Mutating a minibinder against a DUF3847 protein

The target is a DUF3847 domain-containing protein from Bacillota.

Target sequence: MFEKIRIKNQIKKLKKEITLNERKRARSQAALIEAILQNTSPSDDDVDFFNYYTEQINNSREKISNLQSKIDKNKK

Starting binder: MSLVELAKKLARENASLIKDFLGVGKPQPISKDEMKKLWEVLQVLAAASPNVIPELLKLMAEMKAKDEPITEDNVIEAVEKALSQ

Co-folded model of the target and the binder:
Amino acid sequence: MFEKIRIKNQIKKLKKEITLNERKRARSQAALIEAILQNTSPSDDDVDFFNYYTEQINNSREKISNLQSKIDKNKK
Amino acid sequence: MSLVELAKKLARENASLIKDFLGVGKPQPISKDEMKKLWEVLQVLAAASPNVIPELLKLMAEMKAKDEPITEDNVIEAVEKALSQ
Repeated sequence: MFEKIRIKNQIKKLKKEITLNERKRARSQAALIEAILQNTSPSDDDVDFFNYYTEQINNSREKISNLQSKIDKNKK
Repeated sequence: MSLVELAKKLARENASLIKDFLGVGKPQPISKDEMKKLWEVLQVLAAASPNVIPELLKLMAEMKAKDEPITEDNVIEAVEKALSQ
């Protein structure tokens, strides 16, 4: 049965999504830091992007945890 | 109280919020009210020393390279180091 391989490939895809979203979060964070350095108010859009990518990272991590639990449960 | 003493007080009182913004480890969302508070706090810290933001960025880079979460104590130490320079 190829189910274990399919689940591992799903985990690999989710890890790539986390890496991408971490980069996007870091760009929003850098924009917020730049506002501090320039003594300007933080952009609501940058706060929204920062929070959105944070949520996407956490959602992907939860999905990985659930998929990993399926592999562990089926194994013993 | 002096600007340096105020900065030390604000860093200790807001270390959790600063840690969450720097975000090494489990990232946390920050509400718009919290972001306004964070911005105000960091403006005072930056006014107290031009080294505060650089030291916080250095901390973030170092802990990301180690794959270790930032703690409140890490934040306080970085700010107090910057204020002593």

All structures and binding effects here are computed predictions that would need confirming by experiment.

1. The starting design is the first reference. Its Q43, in helix 2, hydrogen-bonds to the backbone of target I36 and rests against target N39. Is the Q43E variant predicted to hold the target as well as before? Result: No, it holds less well. E43 loses the hydrogen bond and only grazes N39. Its negative charge probably sits poorly beside a backbone carbonyl.

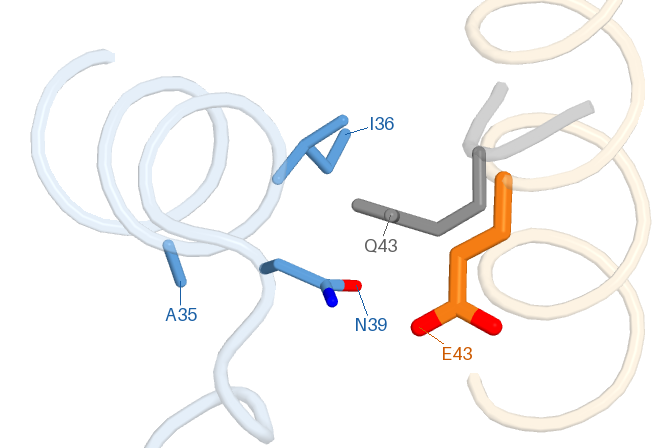
Q43E, with the old side chain in gray, the new one in orange and target A35, I36 and N39 in blue. Only one of the repeated predictions is pictured each time, with dashes for its possible hydrogen bonds; some don't hold up in repeat predictions, and the text doesn't count them.

2. Binder F21, in helix 1, nestles among target Q29, L32, I33 and F50, while I53, in helix 3, touches target L37. Claim: F21W+I53K improves predicted binding. Agree or disagree? Result: Disagree; it is far worse. The variant cannot be placed reliably on the target, so no contacts explain the drop, and either mutation could contribute.

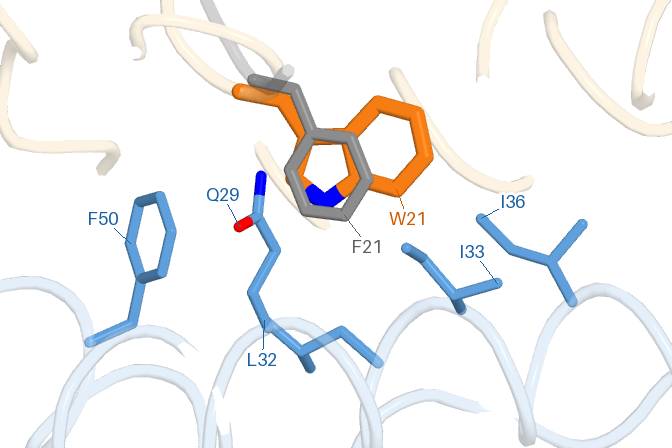
F21W with target Q29, L32, I33, I36 and F50.

3. Binder loop residue P27 lies against target R25, T54 and I57. K32, in helix 2, touches target D44 and V47 and forms a salt bridge with D48. Is P27A+K32R predicted to be a poorer binder? Result: No, a better one, and it becomes the reference. A27 keeps only the backbone hydrogen bond to target N58, while R32 pairs with both D44 and D48. Arginine's broad charged group may suit these neighboring acids, but neither mutation is tested alone.

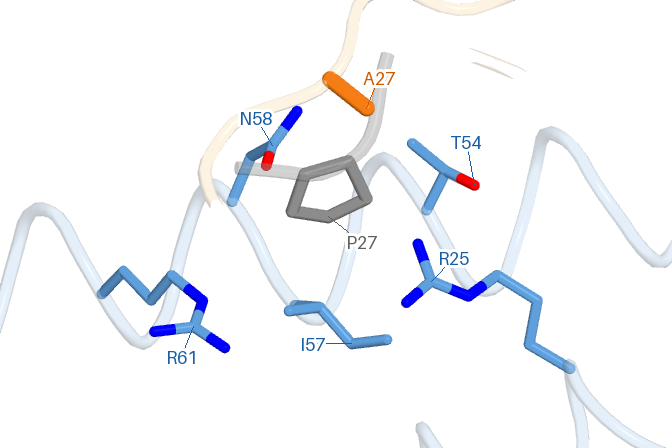
P27A with target R25, T54, I57, N58 and R61.

4. The backbone of binder A27 bonds to target N58, and binder Q43 to the backbone of target I36. Does A27G+Q43V leave predicted binding intact? Result: Yes, essentially untouched, and the reference stays. G27 keeps its bond, which needs no side chain. V43 makes nonpolar contact with I36, perhaps offsetting the lost hydrogen bond.

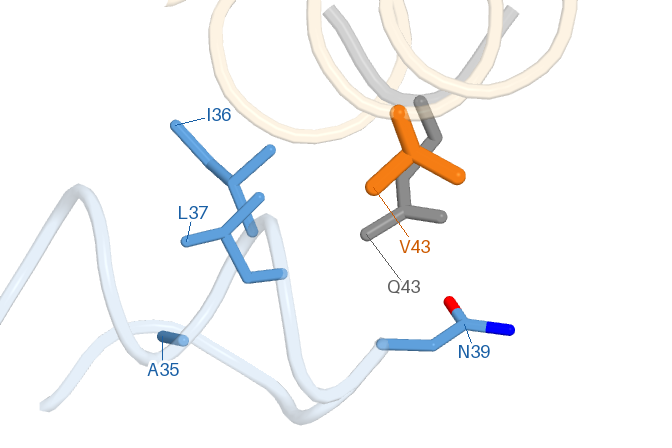
Q43V with target A35, I36, L37 and N39.

5. Binder A46, in helix 2, has no lasting contact with the target. Is the A46L variant expected to hold on as well as before? Result: Yes, and even better, so it becomes the reference. L46 reaches target L37, and the longer side chain probably covers hydrophobic surface that alanine leaves open.

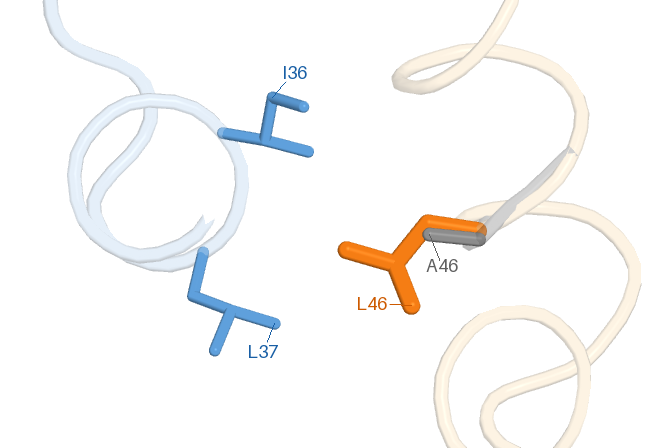
A46L with target I36 and L37.

6. Binder M35, in helix 2, fits against target L32, P42 and V47. Claim: M35L is a better binder in the model. Agree or disagree? Result: Disagree; it is worse. L35 keeps P42 and V47 but loses L32, and contacts shift elsewhere. Branched leucine may lack the reach this site needs.

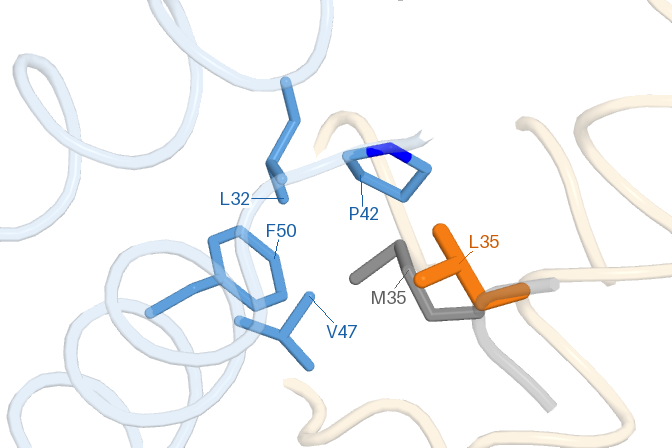
M35L with target L32, P42, V47 and F50.

7. Binder M35 spans target L32, P42 and V47, whereas L57, in helix 3, only brushes target I33. Is M35W+L57E predicted to be a poorer binder? Result: No, an equivalent one, and it is not adopted. W35 retains methionine's partners and adds target I36, consistent with reach mattering here. E57 remains marginal, though opposing effects of the mutations cannot be excluded.

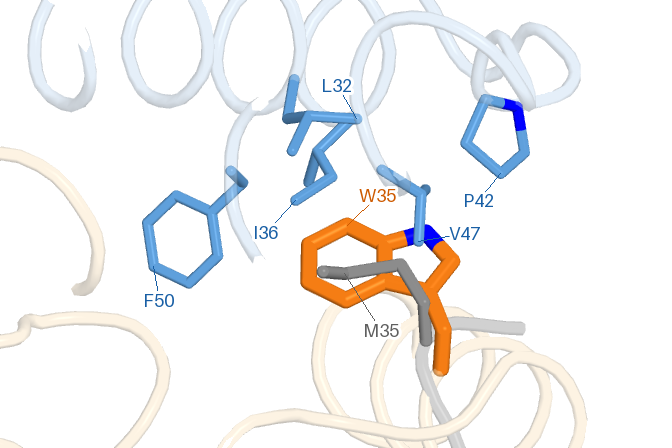
M35W with target L32, I36, P42, V47 and F50.

8. Binder R32 forms salt bridges with target D44 and D48, and binder I53 meets target L37. Does R32Y+I53M leave computed binding intact? Result: Yes, about unchanged, and the reference stands. Y32 hydrogen-bonds to D48 and leans on target V47, while M53 touches target I33 as well as L37. These contacts may compensate for the lost charge pairing.

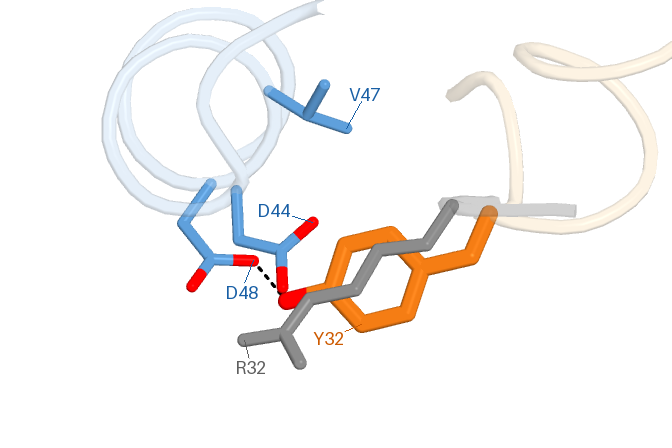
R32Y with target D44, V47 and D48.

9. Binder S84, in helix 4, makes no stable target contact. Is the S84A variant predicted to hold on as well as before? Result: Yes, just as well, though it is not kept. A84 also lies away from the interface, which likely explains the indifference.

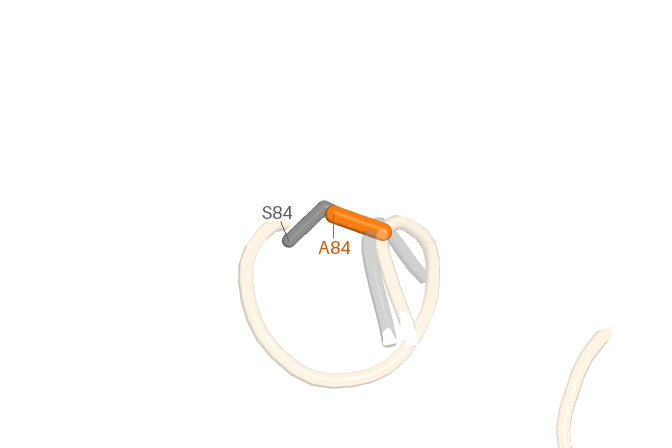
S84A, with no target residue near enough to draw.

10. Binder D20, in helix 1, skims target F50, and binder L46 rests on target L37. Claim: D20L+L46F has better predicted binding than the reference. Agree or disagree? Result: Disagree; it is far worse. Both new residues keep the same partners, so the contacts do not explain the loss. The ring may fit poorly, or removing the aspartate may matter.

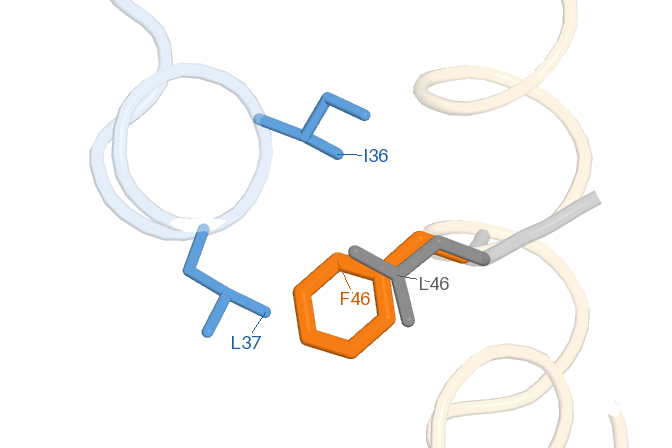
L46F with target I36 and L37.

11. Binder K64, in helix 3, has no regular partner on the target. Is K64H expected to be a poorer binder? Result: No, an equivalent one, and the reference is unchanged. H64 just reaches target E22, probably too lightly to matter.

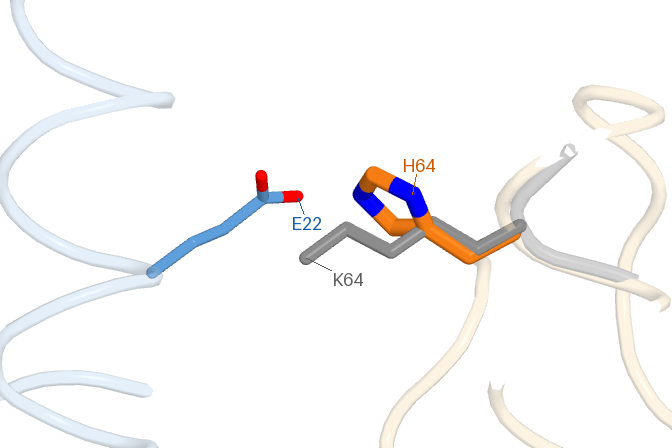
K64H with target E22.

12. Binder L46 sits against target L37. Does L46Y leave predicted binding intact? Result: No, it impairs it. Y46 still meets L37, so no lost contact accounts for this. A bulky, rigid ring may suit the spot less than leucine does, which would also fit the variant containing L46F.

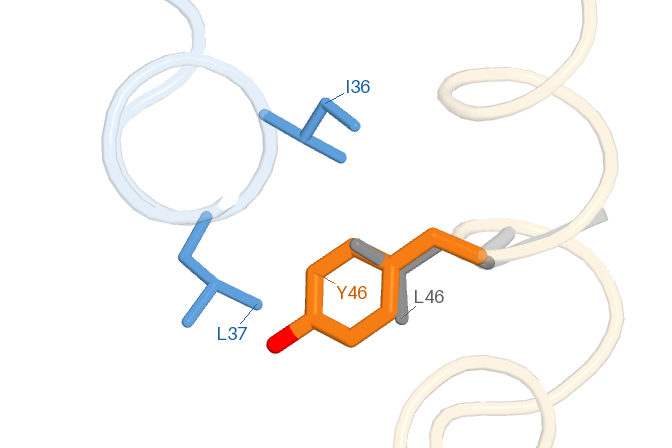
L46Y with target I36 and L37.

13. Binder L46 contacts target L37, while binder K64 has no steady partner. Is L46Y+K64I modelled to hold on as well as the reference? Result: No, it holds less well. Y46 stays on L37, and I64 finds no lasting contact. Tyrosine is the likely cause, since it also does worse alone.

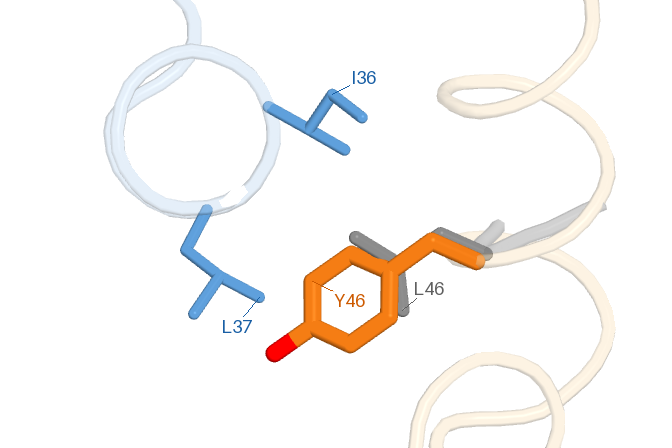
L46Y in the double variant, with target I36 and L37.

14. Binder R32 pairs with the charges of target D44 and D48. Claim: R32H is predicted to bind better. Agree or disagree? Result: Disagree; it is about equal, and arginine stays. H32 hydrogen-bonds to both acids and touches target V47, while binder L46 slips off target L37. Hydrogen bonds can apparently stand in for salt bridges here.

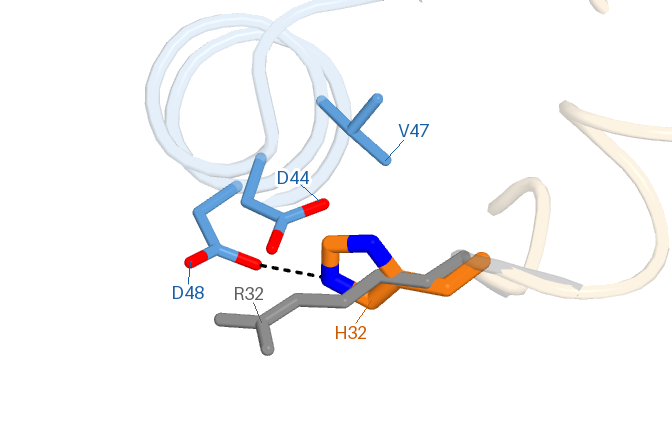
R32H with target D44, V47 and D48.

15. Binder F21 lies among target Q29, L32, I33 and F50, and binder Q43 bonds to the backbone of target I36. Is F21Y+Q43H a poorer binder in the model? Result: Yes, far poorer. Y21 gains a hydrogen bond to the Q29 backbone but loses I33, and H43 scarcely reaches target I36 and N39. The hydroxyl may displace the ring from its hydrophobic seat, though the mutations' effects cannot be separated.

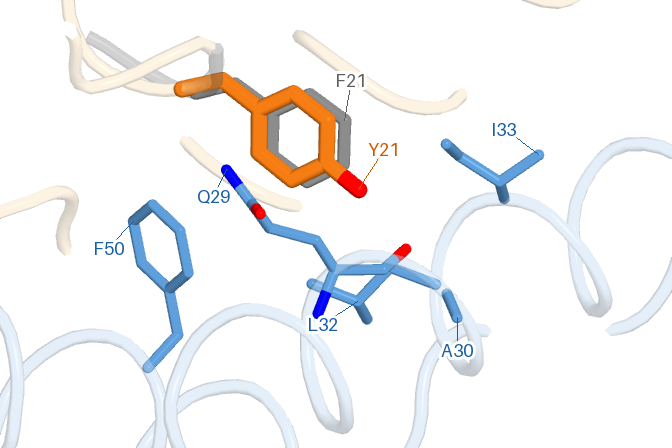
F21Y with target Q29, A30, L32, I33 and F50.

16. Binder W39, in helix 2, touches target I36, N39, T40 and P42 and hydrogen-bonds to the T40 backbone. Does W39F leave predicted binding intact? Result: Yes, and it improves it, giving a new reference. F39 gives up that bond and settles against target L32, A35, I36, S41 and P42. Binder F21 gains target I36, while binder L46 loses target L37. The smaller ring seems to fit the hydrophobic patch well enough to outweigh the losses.

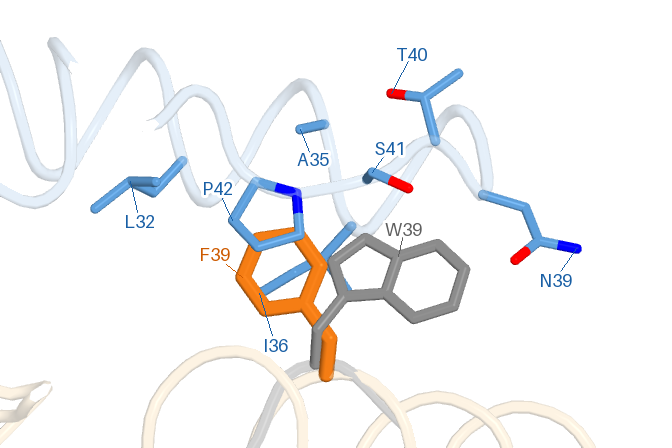
W39F with target L32, A35, I36, N39, T40, S41 and P42.

17. Binder K36, in helix 2, only grazes target P42. Is the K36E variant expected to hold on as well as before? Result: Yes, just as well, but it is not carried forward. E36 is equally peripheral, which may explain why charge reversal is tolerated, although binder F21 and I53 lose touch with target I36 and L37, respectively.

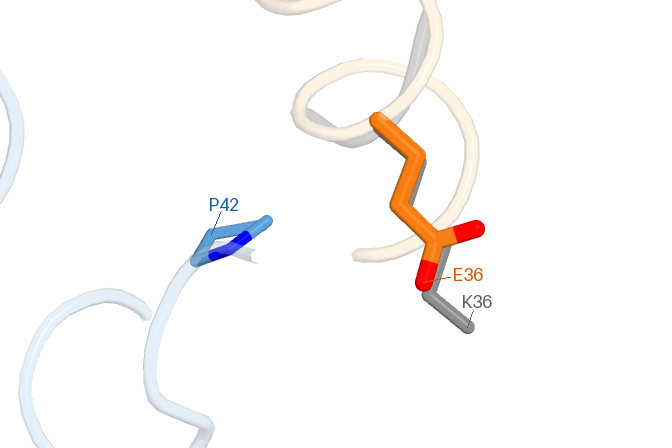
K36E with target P42.

18. Binder I53 leans on target L37. Claim: I53K improves computed binding. Agree or disagree? Result: Disagree; it worsens it. K53 hardly meets L37, and binder F21, Q43 and M60 also lose contacts. A charged side chain probably suits this nonpolar surface poorly.

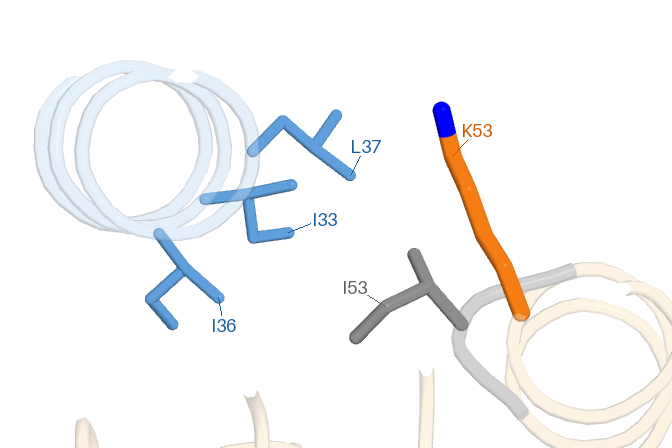
I53K with target I33, I36 and L37.

The best design overall carries P27A+K32R+W39F+A46L and is predicted to bind far better than the start, with a confidently modelled interface.

Final binder: MSLVELAKKLARENASLIKDFLGVGKAQPISRDEMKKLFEVLQVLLAASPNVIPELLKLMAEMKAKDEPITEDNVIEAVEKALSQ

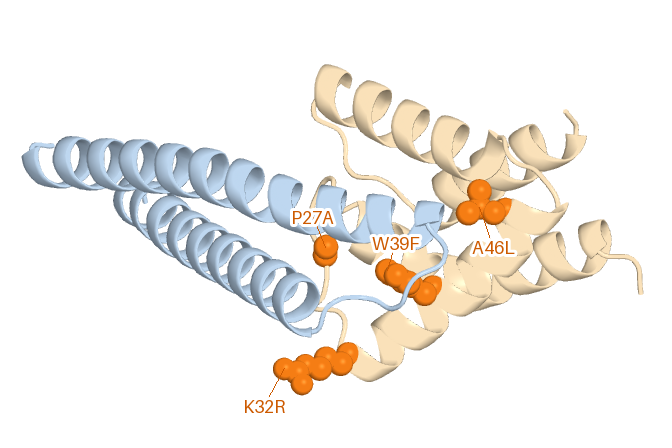
The final complex, with the target in pale blue, the binder in pale orange and the mutated side chains as orange spheres.

What does this target want from a binder? The predictions favor well-fitted hydrophobic side chains over target L32, I33, I36, L37, P42, V47 and F50. On the binder, that means phenylalanine at 21 and 39, a side chain with methionine's reach at 35, and nonpolar residues such as L42 and I53. Leucine is favored at 46, although its target contact does not persist in the final model.

Around that core, the predictions favor a residue at binder position 32 that offers salt bridges or hydrogen bonds to the target's acidic D44 and D48. Glutamine suits position 43, with valine tolerated alongside A27G. The binder stretch from 21 to 30 uses its backbone to bond with target R25, Q29, N51, N58 and R61.

The predictions argue against glutamate at binder position 43, lysine at 53, leucine at 35 and tyrosine at 46. Tryptophan or tyrosine at 21 and phenylalanine at 46 are also suspect, though their large losses each come with a second mutation.